Q: What chemical problem does this site on the DUF6378 domain-containing protein pose?

A: It mixes aromatic rings with many acidic side chains, so a binder must cover greasy surface while accommodating negative charge. All structures and outcomes here are computed, not measured.

Q: The target is: MTESILQEAQRLIHGQRNKDYGHPRENFGHTAALFSAYLGIEVTMLDVAQLMMLLKMSRQHGTGYHRDSTTDIAGYAGCIERCYDEPVDVIEGEVVQRQWLSLADVPAGVIVTDRASNSKDLWRISAHSGLLEIKFEDENHWDDDTAHRSGSPLTDWDNFGPFTEVLA

The starting binder is: QYPPRRVAIRSQFELHKAGIPAALVSEEGNRFRLQLPRDRVLDGELDGSIVRYTLHDGDRSRTVEVDLDN

Backbone model:
């Protein structure tokens, strides 16, 4: 009753539909590949989403207004946004940003940000030296202390966390 | 200009580079506190480009100001 069509569509495409079908880039991408092979012409993720909208429009043309069909149309529009406007650092599979409470648990070479929502400072554990390196937003190089290494544990940095993976 | 969190991170990072282990205890607004060895505490307070560091060592304290633009 209190949830609008737009609110419901937003909830579904980021929640239950994502659990059931995976990220729309994967789902529609796979469907587009199947249609392309069957038809012998290129079918894109955009084509797939728009064709599904047309199916829902066709249903309503025959039956009149149907809230679920209208909600689905809004959902497909949101999925188009997810396919083209969301950042993607992985060519295959669902994009998942890992988080750690401590730098001690971050795999070597993985780039992370600290807990500030707008932080552009980058952190990593060097795969070469094992030392913490930080690239501050206002600098264009990684700072390290290979010459002046501290003996302190990486857990000394825990209160700047949690640390969120930056996807390439 | 100088986000207090970045100043706290830089302060802890520079102490570690100098061989002095430090760990953030708290940060509030323009202030932060680092725990140092031997029960010492370093407080930082940011005012524009100036950081006022206060080192607490038992009953003693010492304060210095550092201009981050220099």
């Amino acid at each position: 009753m209190t949830e609008s069509i737009l609110q419901e569509a937003q909830r579904l495409i980021h929640g239950q539909r994502n659990k059931d079908y995976g990220h729309p880039r994967e789902n529609f991408g796979h469907t587009a590949a199947l249609f392309s092979a069957y038809l012998g012409i290129e079918v894109t993720m955009l084509d797939v989403a728009q064709l599904m909208m047309l199916l829902k429009m066709s249903r309503q043309h025959g039956t009149g207004y149907h809230r679920d069909s209208t909600t689905d149309i809004a959902g497909y529009a949101g999925c188009i946004e997810r396919c083209y406007d969301e950042p993607v650092d992985v060519i295959e599979g669902e994009v998942v940003q890992r988080q750690w409470l401590s730098l001690a648990d971050v795999p070597a070479g993985v780039i992370v940000t600290d807990r500030a929502s707008n932080s552009k400072d980058l952190w990593r554990i060097s795969a070469h030296s094992g030392l913490l390196e930080i690239k501050f937003e206002d600098e264009n190089h990684w700072d390290d202390d290979t010459a002046h290494r501290s003996g302190s544990p990486l857990t000394d940095w825990d209160n700047f966390g949690p640390f969120t993976e930056v996807l390439a | 200009q100088y986000p207090p969190r970045r100043v706290a991170i830089r302060s802890q990072f520079e102490l570690h580079k100098a061989g002095i282990p430090a760990a953030l205890v708290s940060e509030e607004g323009n202030r932060f506190r680092l725990q140092l060895p031997r029960d010492r505490v370093l407080d930082g307070e940011l005012d524009g480009s100036i950081v006022r560091y206060t080192l607490h060592d038992g009953d003693r304290s010492r304060t210095v100001e550092v201009d981050l633009d220099n």

How do they meet?

A: Mainly through the binder's first helix and a neighbouring strand. Below, residues numbered under 100 are the binder's and the rest are the target's.

Q: The first candidate combines Gln12Ser and Gly19Asn. Helical Gln12 hydrogen-bonds to the Asp156 backbone and rests on Trp157, while loop residue Gly19 has no steady contact. Is the effect on affinity enhancing, neutral or detrimental?

A: Detrimental, as predicted. Ser12 touches Trp157 and Phe160 without that bond, and Asn19 bonds to Ser150. Serine may be too small, but either swap could be responsible.

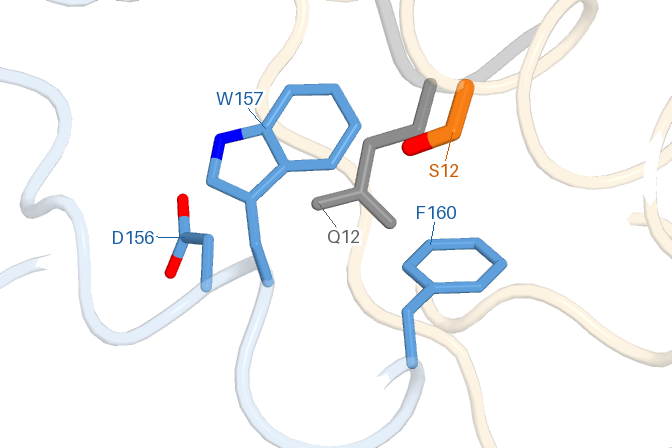
Gln12Ser near Asp156, Trp157 and Phe160, with the old side chain gray, the new orange and target residues blue. Only one of the repeated predictions is pictured each time, with dashes for its possible hydrogen bonds; some don't hold up in repeat predictions, and the text doesn't count them.

Q: Next come Phe13Glu and Val25Gln. Phe13, on the helix, contacts Ile134, Asp143, Asp144 and Trp157; Val25, on the strand, grazes Asn159. What happens to the favourability of binding?

A: It drops steeply in the prediction, and no reliable pose emerges. Glutamate beside two aspartates is the likelier culprit, though this pair cannot establish that.

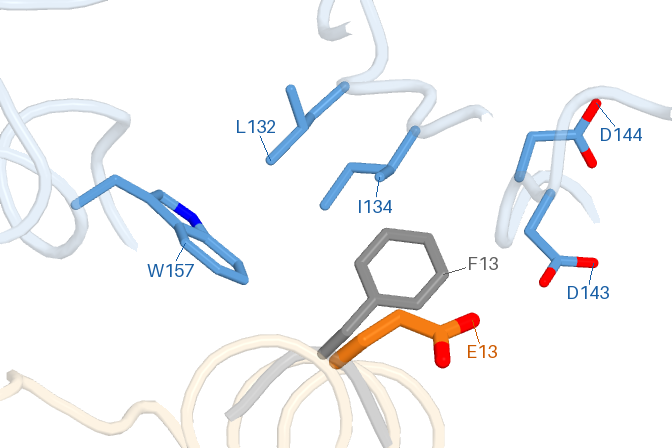
Phe13Glu laid onto the parent's pose, near Ile134, Asp143, Asp144 and Trp157.

Q: Loop residue Pro21 brushes Ser150, Ser152 and Asp156. How does Pro21Gln affect recognition?

A: Predicted recognition is essentially unchanged, so the parent sequence stays. Gln21 lies along Ser150 to Ser152 and bonds to the Gly151 backbone, but the Arg10 salt bridge to Asp138 disappears. Gains and losses may cancel.

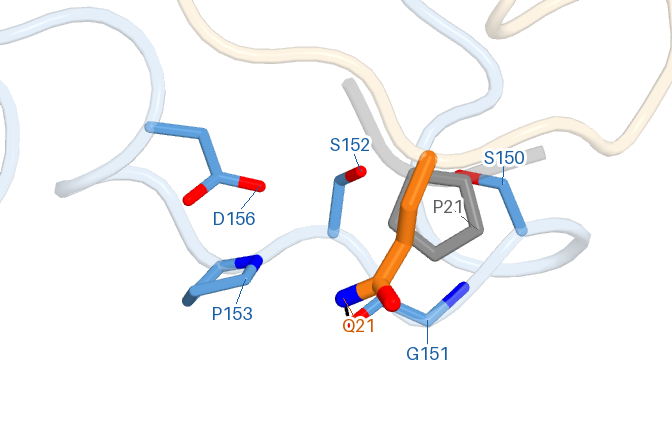
Pro21Gln beside Ser150, Gly151 and Ser152.

Q: With Phe13Glu alone, replacing the ring against Ile134 and Trp157, does the binder hold on differently?

A: Yes, its modelled hold is far weaker, again without a dependable pose. This swap suffices, probably because it trades hydrophobic cover for a charge that Asp143 and Asp144 repel.

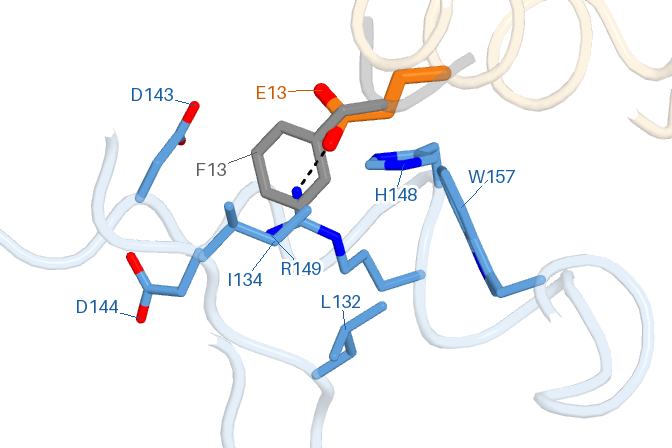
Phe13Glu with Ile134, Asp143, Asp144 and Trp157.

Q: Helical Lys17 only skims Asp144 and Asp145. Where does Lys17Pro stand against the parent sequence?

A: Far behind in predicted binding, with no trustworthy placement. Proline lacks a backbone NH and may distort the helix, besides removing a positive charge.

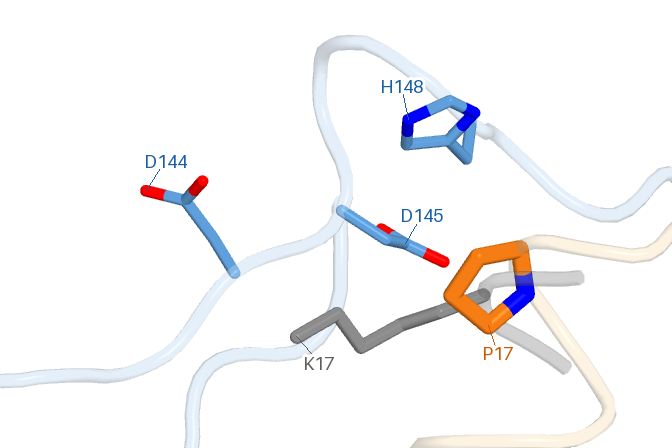
Lys17Pro laid onto the parent's pose, near Asp144 and Asp145.

Q: How would you classify Gln12Ala, at the residue touching Trp157 and the Asp156 backbone?

A: As detrimental to predicted affinity. Ala12 meets Trp157 and Phe160, but the hydrogen bond goes, as does Arg5's salt bridge to Asp114. Like serine, alanine probably fills too little space.

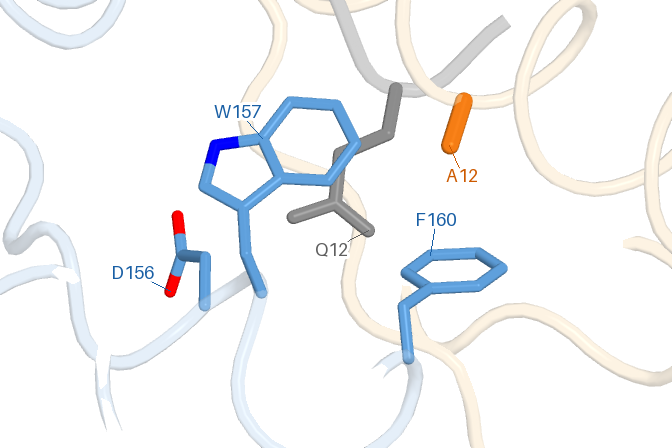
Gln12Ala facing Asp156, Trp157 and Phe160.

Q: Lys17Arg changes the residue at the fringe of Asp144 and Asp145. Does binding become more or less favourable?

A: More favourable in the model, and this becomes the parent sequence. Arg17 merely grazes Thr146, and some contacts with Phe136 and Asp138 vanish, so the contacts do not explain the gain.

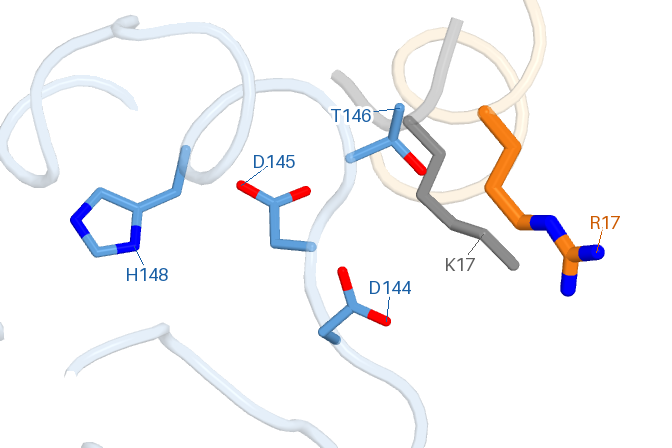
Lys17Arg near Asp144, Asp145 and Thr146.

Q: Consider Gln12Trp with Phe13Val. Gln12 still meets Asp156 and Trp157, while Phe13 now lies against Ile134, Phe136 and Asp143. How does recognition fare?

A: It is predicted to suffer badly, and the binder shifts. Trp12 covers Asp156, Trp157 and Phe160, while Val13 moves to Thr146, Arg149, Ser150 and Trp157. Enlarging one neighbour and shrinking the other may spoil the helix's fit.

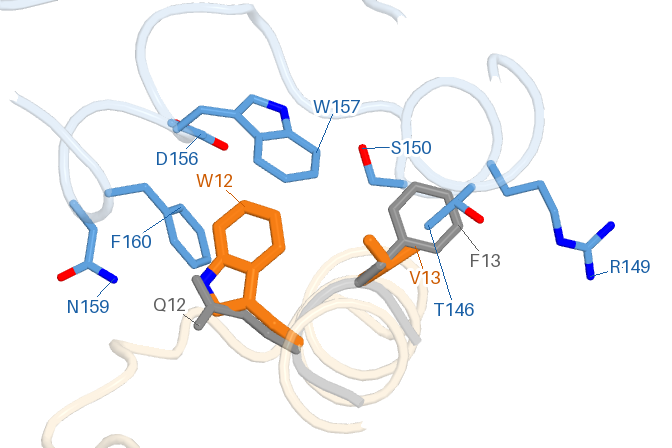
Gln12Trp and Phe13Val, with the old binder laid onto the new pose, near Thr146, Arg149, Trp157 and Phe160.

Q: Does Gln12Met, again at the contact with Asp156 and Trp157, alter the hold?

A: Yes, the predicted hold tightens, and the swap is kept. Met12 packs against Trp157 and Phe160, and Arg5 gains a salt bridge to Asp121. Methionine forfeits the hydrogen bond just as serine and alanine do, so its longer, flexible nonpolar chain probably makes the difference.

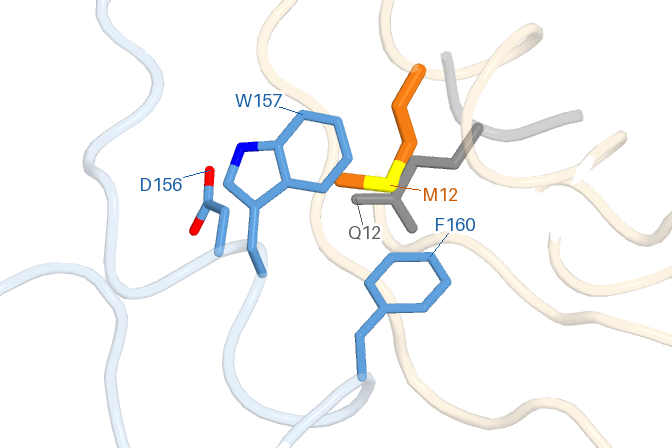
Gln12Met alongside Asp156, Trp157 and Phe160.

Q: In this parent sequence, Arg17's backbone bonds to Thr146. Where does Arg17Leu place?

A: Far behind, by prediction. Leu17 scarcely reaches Thr146 and Ala147, and Arg6 loses its salt bridge to Asp121. Leucine suits helices, so this acidic region may favor a long, positive side chain.

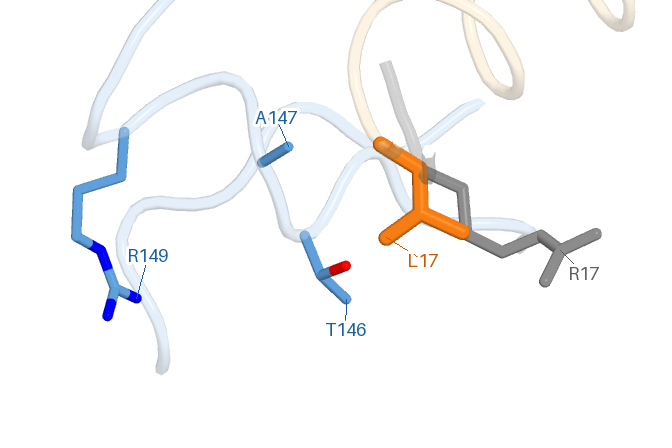
Arg17Leu near Thr146, Ala147 and Arg149.

Q: The next candidate pairs Arg5Val with Gly19Gln. Helical Arg5 forms salt bridges to Asp114 and Asp121 and touches Phe160; Gly19 brushes Arg149 and Ser150. Enhancing, neutral or detrimental?

A: Detrimental to computed affinity. Val5 contacts Ala116 and Phe160, and Gln19 finds no steady partner. The lost salt bridges are a plausible cause, though neither swap is isolated.

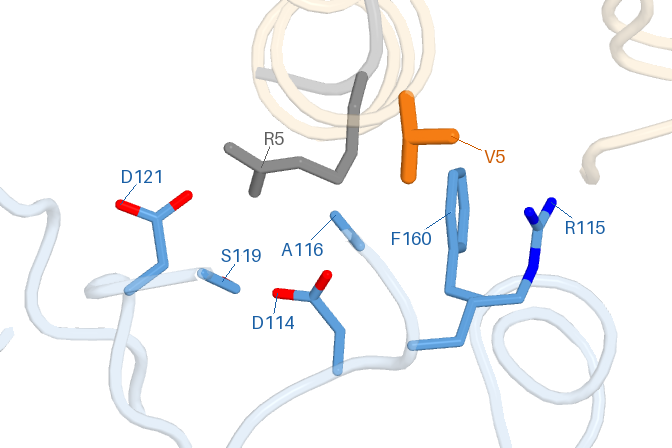
Arg5Val among Asp114, Ala116, Asp121 and Phe160.

Q: Now take His16Lys and Leu24Asp. Helical His16 bonds to Asp145 and Ser152 and packs against Ser150 and Trp157. Leu24, on the strand, covers Asn159 and Phe160 and makes backbone bonds to Asp156 and Asn159. How does favourability respond?

A: The predicted value falls sharply. Lys16 keeps Ser152 and Trp157 and pairs with Asp156, but leaves Asp145. Asp24 retains its neighbours while putting charge against Phe160. Either change might outweigh the new salt bridge.

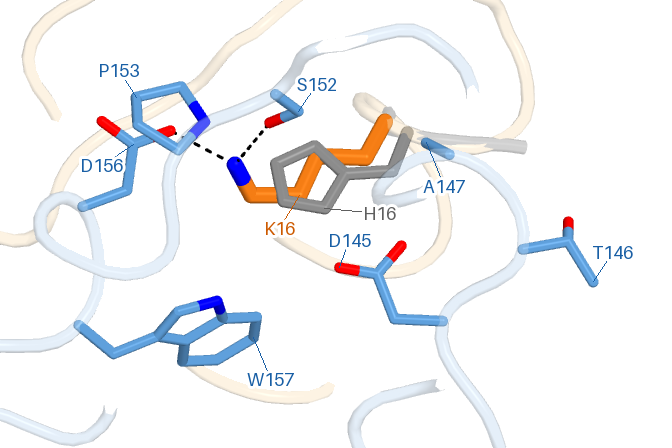
His16Lys near Asp145, Ser152, Asp156 and Trp157.

Q: What do Phe13Leu and Glu27Leu do to recognition? Phe13 currently touches Ile134, Asp144, Asp145 and Trp157, and strand residue Glu27 has a salt bridge and a backbone bond to Arg115.

A: Modelled recognition improves, and both swaps join the parent sequence. Leu13 contacts Phe136, Asp145 and Trp157, Leu27 lightly touches Arg115 and Phe160, and His16 gains a backbone bond to Thr146. Leucine may preserve hydrophobic cover while letting the helix settle, but the credit belongs to the pair.

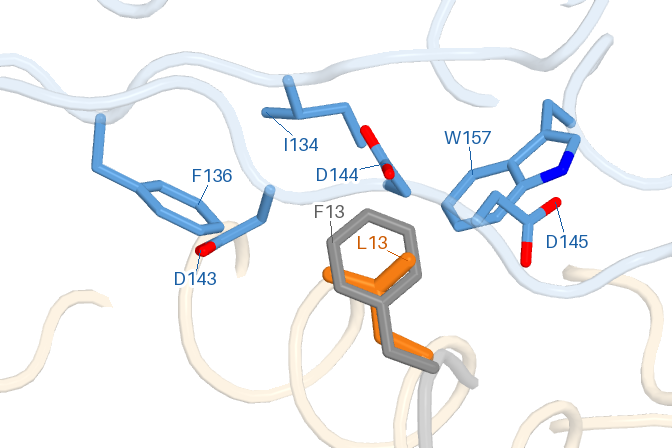
Phe13Leu amid Ile134, Phe136, Asp145 and Trp157.

Q: Gly19 skims Arg149 and Ser150, and Leu27 skims Arg115 and Phe160. Do Gly19Thr and Leu27Gln together change the hold?

A: Yes, the predicted hold weakens greatly, leaving no credible pose. Such slight contacts do not explain this, although the loop may need glycine's backbone freedom.

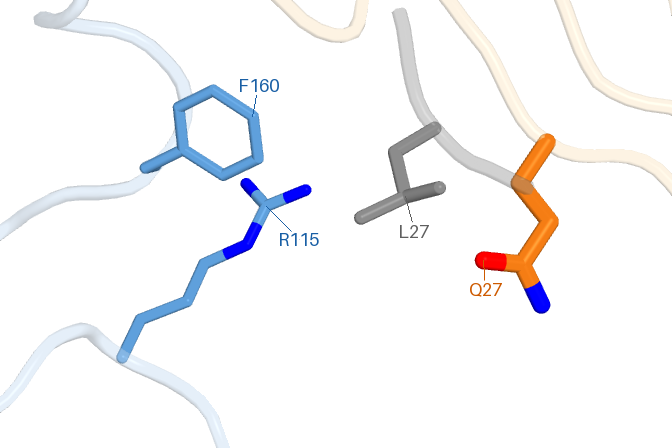
Leu27Gln laid onto the parent's pose, near Arg115 and Phe160.

Q: His16 now bonds to Asp145, Ser152 and Thr146 while resting on Ser150 and Trp157. Where does His16Glu stand?

A: Far behind the parent sequence in predicted binding. Glu16 bonds to Ser150 and Ser152 but loses Asp145, Thr146 and Trp157. Repulsion from nearby aspartates probably compounds the loss of the ring.

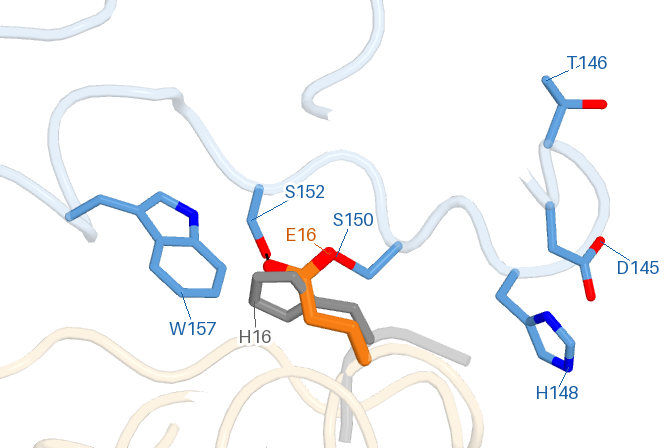
His16Glu near Asp145, Ser150, Ser152 and Trp157.

Q: How would you classify His16Gln, which puts a neutral amide between Asp145, Ser152 and Trp157?

A: Strongly detrimental, the model predicts. Gln16 touches Ala147 and Ser152 without histidine's hydrogen bonds. Charge alone therefore seems insufficient to explain this position; the ring's combination of packing and bonding likely matters.

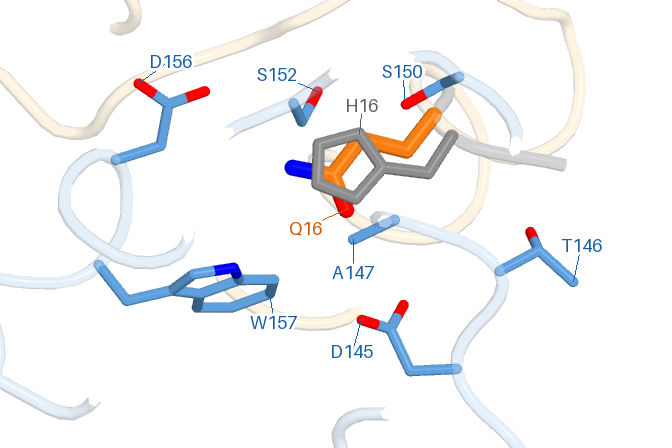
His16Gln near Asp145, Ala147, Ser152 and Trp157.

Q: Which design is best overall?

A: The one carrying Gln12Met, Phe13Leu, Lys17Arg and Glu27Leu, predicted to bind far better than the start, with a confidently modelled interface.

Its sequence is: QYPPRRVAIRSMLELHRAGIPAALVSLEGNRFRLQLPRDRVLDGELDGSIVRYTLHDGDRSRTVEVDLDN

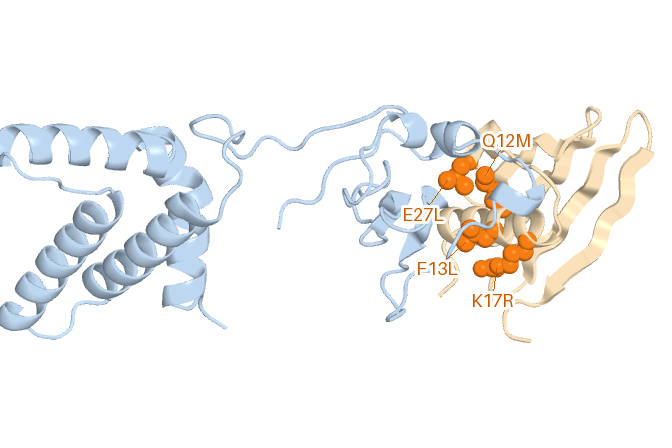
The final complex, with the target pale blue, the binder pale orange and side chains that differ from the start as orange spheres.

Q: What does this target want from a binder?

A: The predictions favor a hydrophobic helix face, with Ala8, Ile9, Met12 and Leu13 covering the target's Trp123, Phe136, Trp157 and Phe160. Position 12 does best with a long, flexible nonpolar chain, position 16 with histidine, and position 17 with arginine. Arg5, Arg6 and Arg10 complement the target's Asp114, Asp121 and Glu139, while the strand around Leu24 makes backbone bonds to Asp156 and Asn159. Leu27 and Gly19 are worth retaining, though neither is tested alone.

The predictions disfavor acid at 13 or 16, glutamine at 16, small residues at 12, and proline or leucine at 17.